# Designing a minibinder for an archaeal YjbQ family protein

An arginine, the second of an adjacent pair in a loop, stood out in the site on this archaeal YjbQ family protein. Such a residue offers a binder both a positive charge and a flat surface to lean on.

Target sequence: MKVETGSFTVKTERRLQVLDVTGKVEEWLSTVGGVNGLLVVYVPHTTAAVAVNEAEPRLMEDIVEFIRELTKPGGPWKHNLVDVNAHAHLGNTIIGDSRVIPVVGGRLSLGTWQRILFVEMDGPRERTVNLLYLGE

Starting binder, 66 residues: QLSPEERRRLEYKLRRTEEYLEYFEKNGKLSKGKGKRKGNYYYYDDDPEEYLWLKEEYLKTRRALQ

Structure prediction before any mutation:
Amino acid sequence: MKVETGSFTVKTERRLQVLDVTGKVEEWLSTVGGVNGLLVVYVPHTTAAVAVNEAEPRLMEDIVEFIRELTKPGGPWKHNLVDVNAHAHLGNTIIGDSRVIPVVGGRLSLGTWQRILFVEMDGPRERTVNLLYLGE
Amino acid sequence: QLSPEERRRLEYKLRRTEEYLEYFEKNGKLSKGKGKRKGNYYYYDDDPEEYLWLKEEYLKTRRALQ
């Protein structure tokens, strides 16, 4: 039983942006040699989030537009009295900041259409994604 | 009247608002409701109504700090 930790950086270029980071997670898993266990993807930011969903181009556009419509940047949110990013905090609350993905046979146990998506809501920024592997 | 904490919060907000105004003026595309693909990620064009809201917030915040 081992515990491995790591991280990678994501440079975001827009105020709202969705990025497929599955490849970076897979690369890290290979580096630490995880065989069977759990991999935690954790975003240590209250204005970004992580999801597991399909990375189909039109759906990715719909995800961004859905987040904008749901969280209403510039809306009547009280946090906008002290910042201009209340929508991003609300998005983090709804989407979540961590996912746990099983590792089986040295690979992420993702379904055919599942990708790990990083969701930027207060960009552009340089963001950190933390990783923890627990298992064999 | 602004407490020291309230002043610090408004000064922070002012700086954040300036950062986004610079973003919109320098790098943003002012289109409503349209996502774009770039490289291996997708993003949404910035909302011109949001830009106008940010300009108004900037002026309000400056007045509150005077």

Every structure and binding outcome here was computed, and none was measured. Each mutant was built on the working design, the best so far, and compared with it. Swaps were carried forward only where stated.

## Arg37→Ser, Tyr42→Phe and Trp53→Ser

These swaps were predicted to hurt binding. Binder Tyr42 had rested against target Pro57 and Met60, and Trp53 against target Gly74, Asn80 and Val84, while Arg37 had no lasting partner. Losing the broad indole was a plausible cost, but the mutant could not be placed reliably.

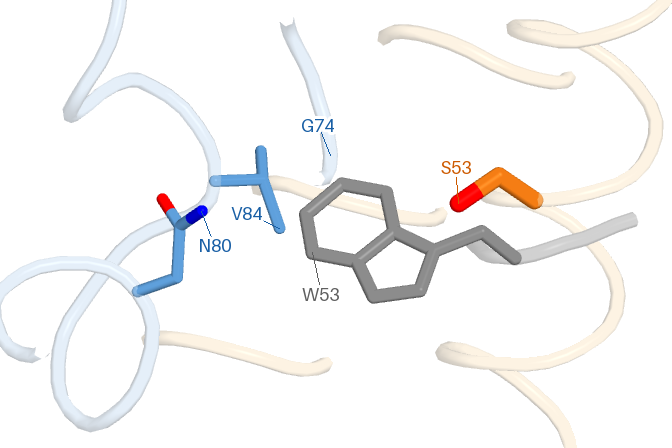
Trp53→Ser, with the old side chain gray, the new one orange, and target Gly74, Asn80 and Val84 blue. Dashes in these pictures mark polar contacts in a single prediction; only those that persist from model to model count as bonds in the text.

## Tyr42→Asp and Glu50→Arg

Predicted binding strength was lower than for the working design. Binder Glu50 had formed salt bridges with target Arg15 and Arg68, so arginine there probably brought repulsion. Aspartate also removed the ring that had covered target Pro57 and Met60. No dependable arrangement emerged.

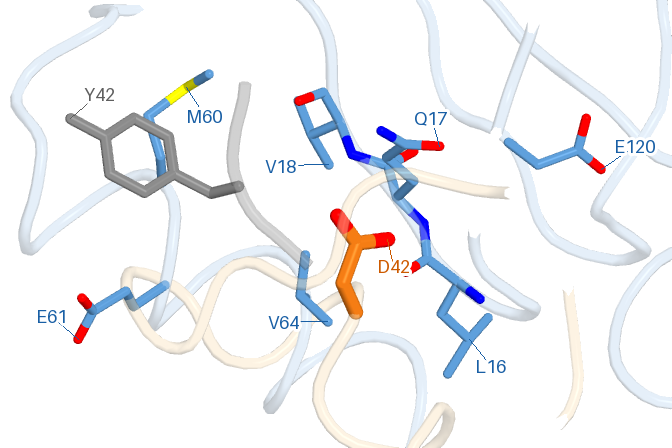
Tyr42→Asp laid onto the earlier pose, near target Val18, Met60 and Glu61.

## Lys13→Val and Tyr41→His

Judged against the working design, this pair diminished computed binding. Binder Lys13 had hydrogen-bonded to the backbone of target Asn80, and Tyr41 to target Glu13. Valine's side chain cannot hydrogen-bond and histidine has less reach than tyrosine, so both links may have failed, though the mutant's placement was uncertain.

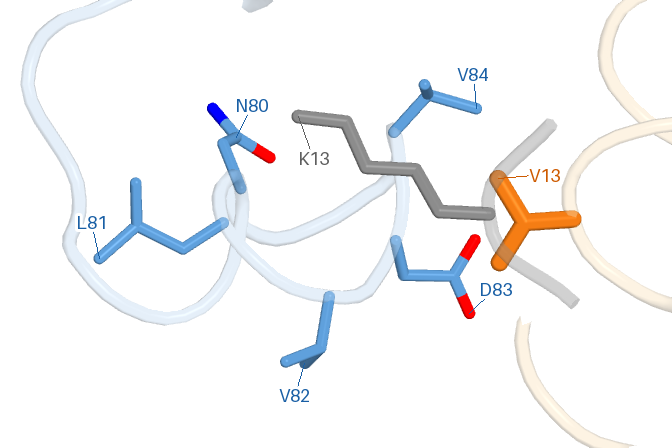
Lys13→Val beside target Asn80 through Val84.

## Arg9→Glu and Tyr44→Leu

Our model estimated that these swaps boosted binding, and both were kept. Binder position 9 touched target Val82 before and after. Tyr44 had lain against target Val64, Glu65 and Arg68, whereas Leu44 found no regular partner, and the binder shifted. These contacts did not explain the gain.

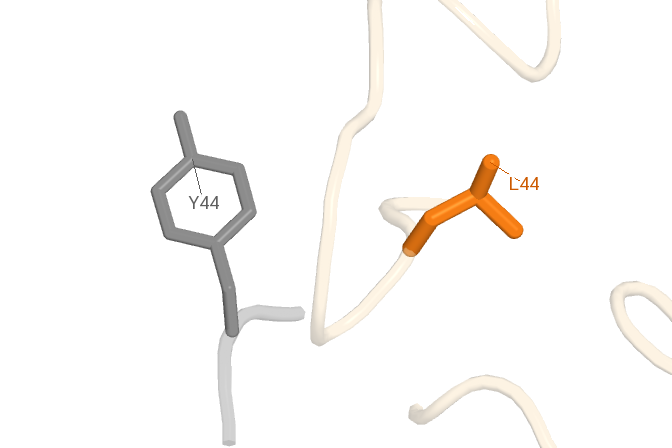
Tyr44→Leu, with the old binder laid onto the new pose.

## Thr17→Ile, Gly35→Ala and Glu50→Phe

This mutant's predicted affinity was higher, and it became the working design. Binder Ile17 pressed against target Val84, which threonine had only grazed, while Ala35 made no stable contact. Phe50 gave up the salt bridge to target Arg15 but stayed against it and also reached target Pro73 and His87. A ring can lie flat on all these side chains, which may have outweighed an exposed ion pair.

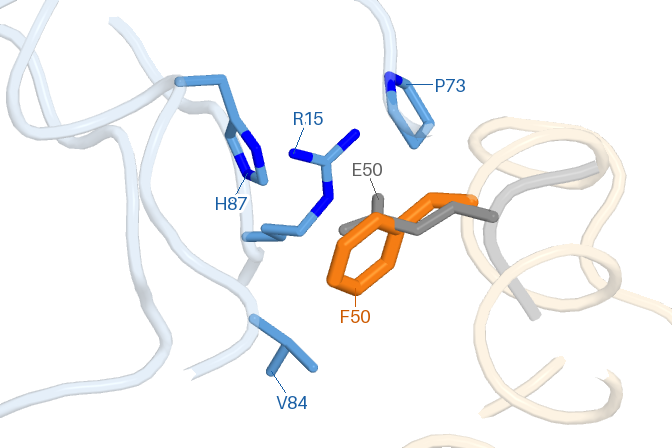
Glu50→Phe among target Arg15, Pro73, Val84 and His87.

## Leu10→His and Lys13→Ala

In the predictions, these swaps seemed to hurt binding. Binder His10 made fuller contact with target Leu81. Ala13 gained a backbone hydrogen bond to target Val82 but lost lysine's bond to target Asn80 and its contact with Asp83 and Val84. A methyl group was probably too short to span that loop.

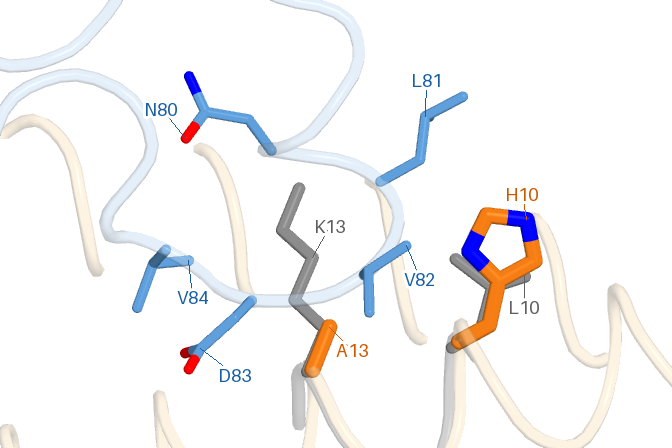
Lys13→Ala and Leu10→His along target Asn80 through Val84.

## Glu9→Arg, Ala35→Gly and Phe50→Glu

Computed binding strength fell with these reversions. Binder Arg9 only brushed target Val82, and position 35 remained without a partner. Glu50 recovered its salt bridge to target Arg15 but lost target His87, again suggesting that this patch preferred a ring.

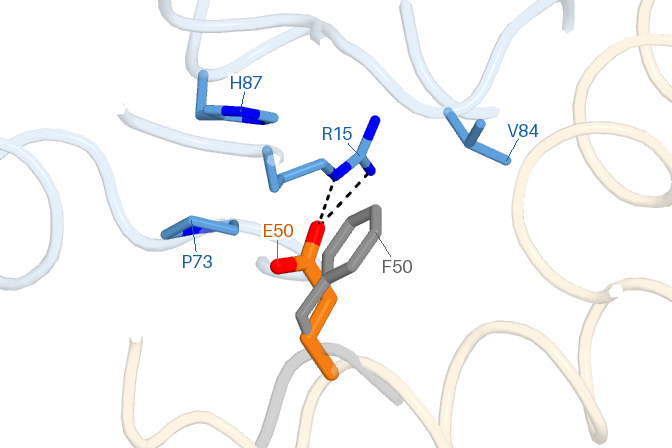
Phe50→Glu among target Arg15, Pro73, Val84 and His87.

## Lys13→Arg and Tyr23→Asp

Against the working design, this pair conferred weaker predicted binding. Binder Arg13 preserved the bond to target Asn80, though not the contact with Val84. Asp23 lost tyrosine's hold on target Pro124 and on the backbone of Glu13, and the binder moved. The missing ring may have been the greater cost.

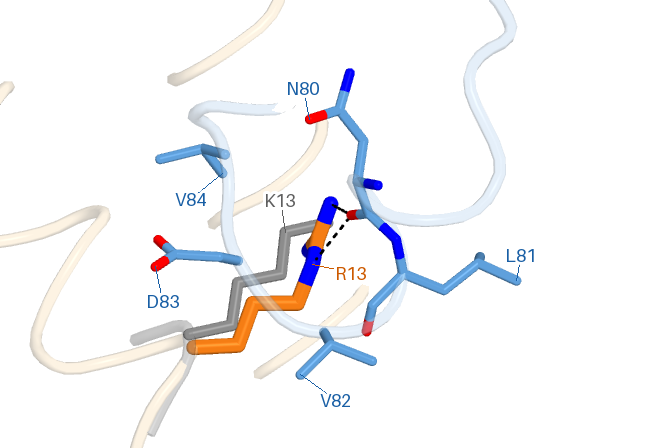
Lys13→Arg beside target Asn80 through Val84.

## Glu9→Arg and Asp46→Glu

Our model estimated that these swaps diminished binding. Binder position 9 still touched target Val82. Asp46 had formed a salt bridge with target Arg14 and a backbone hydrogen bond to target Arg68, and Glu46 kept neither. With the same charge, it may simply have been too long for this loop.

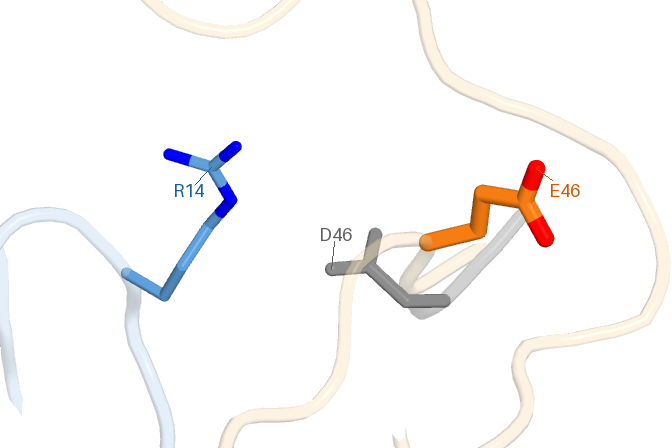
Asp46→Glu near target Arg14.

## Lys13→Glu and Leu54→Phe

This mutant's expected affinity was far lower, and it had no reliable position on the target. Unlike lysine, binder Glu13 could not donate a side-chain hydrogen bond to target Asn80, and target Asp83 may have repelled it. Phe54 may also have crowded target Val84, where leucine had fitted.

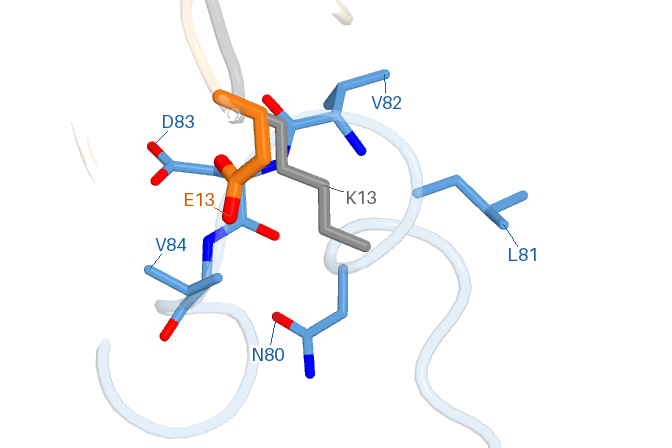
Lys13→Glu laid onto the earlier pose, beside target Asn80 through Val84.

## Tyr12→His and Asn27→Leu

These swaps were predicted to help binding and were carried forward. Binder His12 kept tyrosine's contact with target Asp83 and added a hydrogen bond to it. Leu27 settled against target Arg14, whereas asparagine had lacked a partner. Either addition could have contributed.

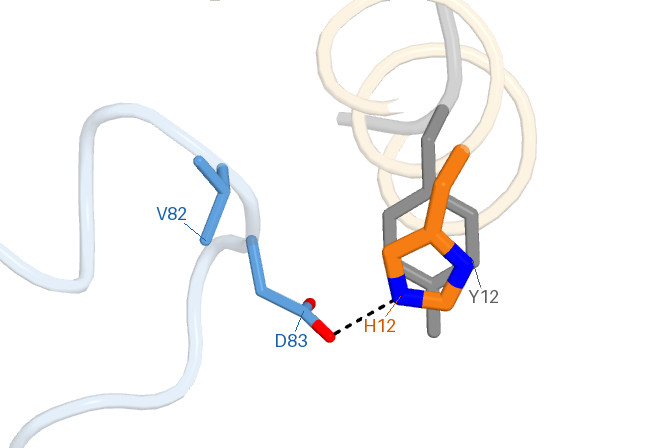
Tyr12→His beside target Val82 and Asp83.

## Arg16→Lys and Tyr41→Leu

Modelled binding strength was lower than for the working design. Binder Arg16 had formed salt bridges with target Asp83 and Asp122. Lys16 lost both yet stayed near the positive target Arg125, so arginine's forked tip probably mattered beyond its charge. Leu41 still touched target Gln17 and Leu19 but lacked the hydroxyl to bond with target Glu13.

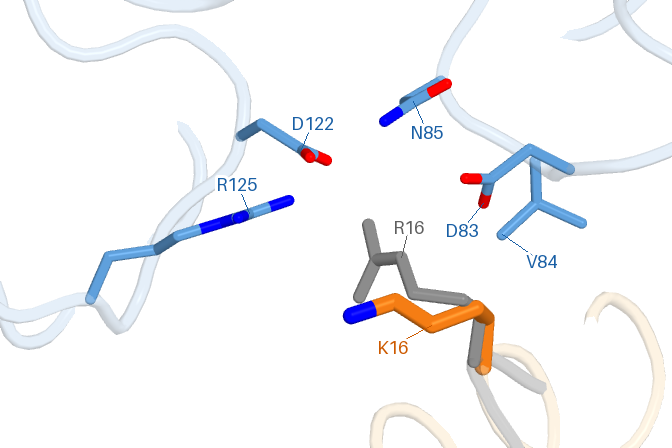
Arg16→Lys near target Asp83, Asp122 and Arg125.

## Lys29→Ala and Ser31→Gly

Judged against the working design, these swaps improved predicted binding, and both stayed. Neither binder position held on to the target before or after, so direct contacts offered no explanation. Elsewhere, binder Glu49 gained a salt bridge to target Arg68, perhaps because the altered loop let the binder settle differently.

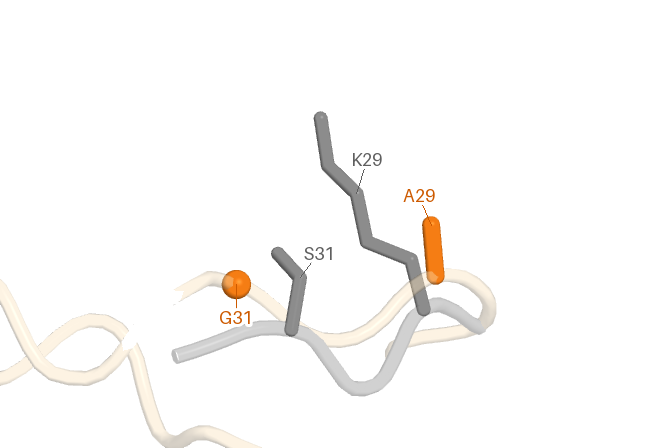
Lys29→Ala and Ser31→Gly, with no target residue near enough to be drawn.

## Tyr20→Asn and Leu27→Phe

Our model estimated that this pair boosted binding, and it entered the working design. Binder Asn20 gave up tyrosine's hydrogen bonds to target Asp122 and Gly123 and only skimmed target Arg15 and Val84. However, binder Tyr23 and Phe24 now lay against that arginine, while Phe27 kept the contact with target Arg14. Removing one bulky ring may have made room for its neighbours.

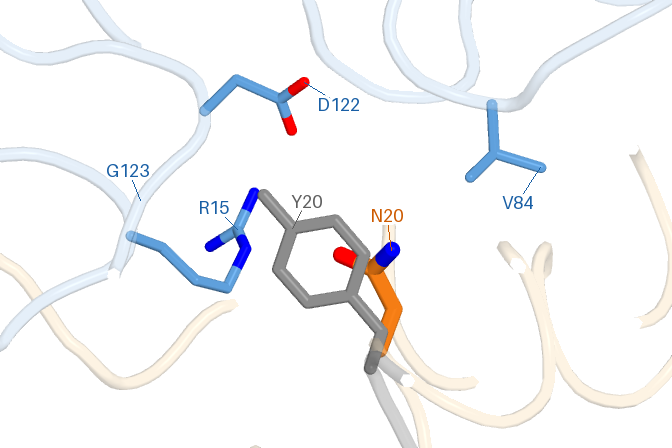
Tyr20→Asn near target Arg15, Val84, Asp122 and Gly123.

## Tyr43→Leu and Trp53→His

This mutant's computed affinity was far below that of the working design. Binder Leu43 lost tyrosine's contacts with target Arg14 and Gln17. His53 still touched target Gly74 but no longer bonded to its backbone or reached target Asn80 and Val84. Both replacements were probably too small, although their effects were not separated.

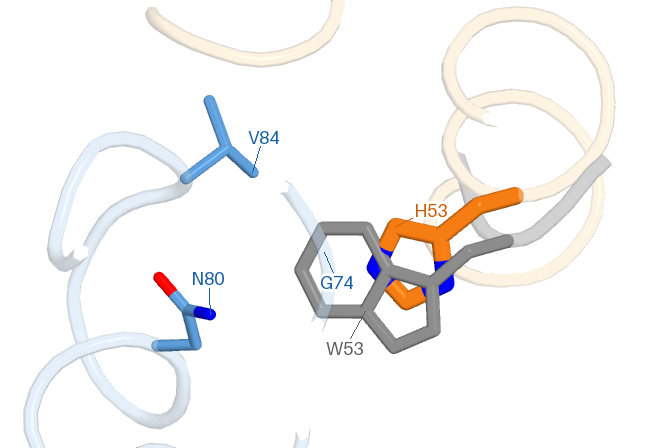
Trp53→His near target Gly74, Asn80 and Val84.

## Glu9→His and Phe27→Tyr

These swaps seemed to matter little for predicted binding and were not kept. Binder His9 still touched target Val82, and Tyr27 still lay against target Arg14, its added hydroxyl making no new bond.

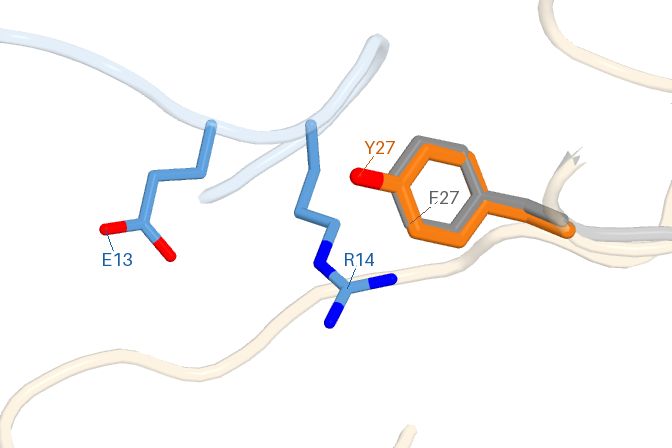
Phe27→Tyr beside target Glu13 and Arg14.

## What this target wants from a binder

The best design was the one completed by Tyr20→Asn and Leu27→Phe. It was predicted to bind far better than the starting binder, through a confidently modelled interface.

Final sequence: QLSPEERRELEHKLRRIEENLEYFEKFGALGKGKAKRKGNYYYLDDDPEFYLWLKEEYLKTRRALQ

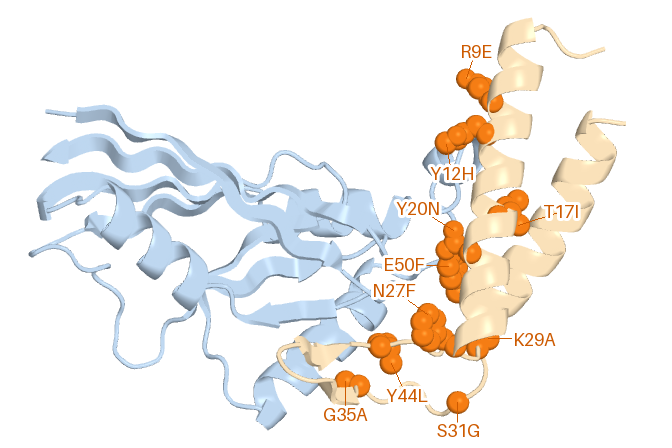
The final complex, with the target pale blue, the binder pale orange and side chains that differ from the start as orange spheres.

The predictions favored aromatic rings around the paired arginines: binder Phe27, Tyr41 and Tyr43 on target Arg14, binder Phe24 and Phe50 on target Arg15, and binder Tyr23 on both. Tyrosine also appeared acceptable at binder position 27, and position 20 did not need a ring. Binder Tyr42 and Leu44 paired their backbones with target Val18 and Leu16, while acidic binder residues 45, 47 and 49 met target Arg14 or Arg68.

Along target Asn80 through Val84, the favored design supplied hydrogen-bond donors at binder positions 12, 13 and 16, namely histidine, lysine and arginine. It covered target Val84 with nonpolar Ile17, Trp53 and Leu54.

Because swaps always came in groups, the preference at any single position remained an inference. With that caution, the predictions argued against replacing binder Lys13 or Arg16, lengthening Asp46, putting a charge at position 50, or shrinking the aromatic side chains at positions 23, 41, 42, 43 and 53.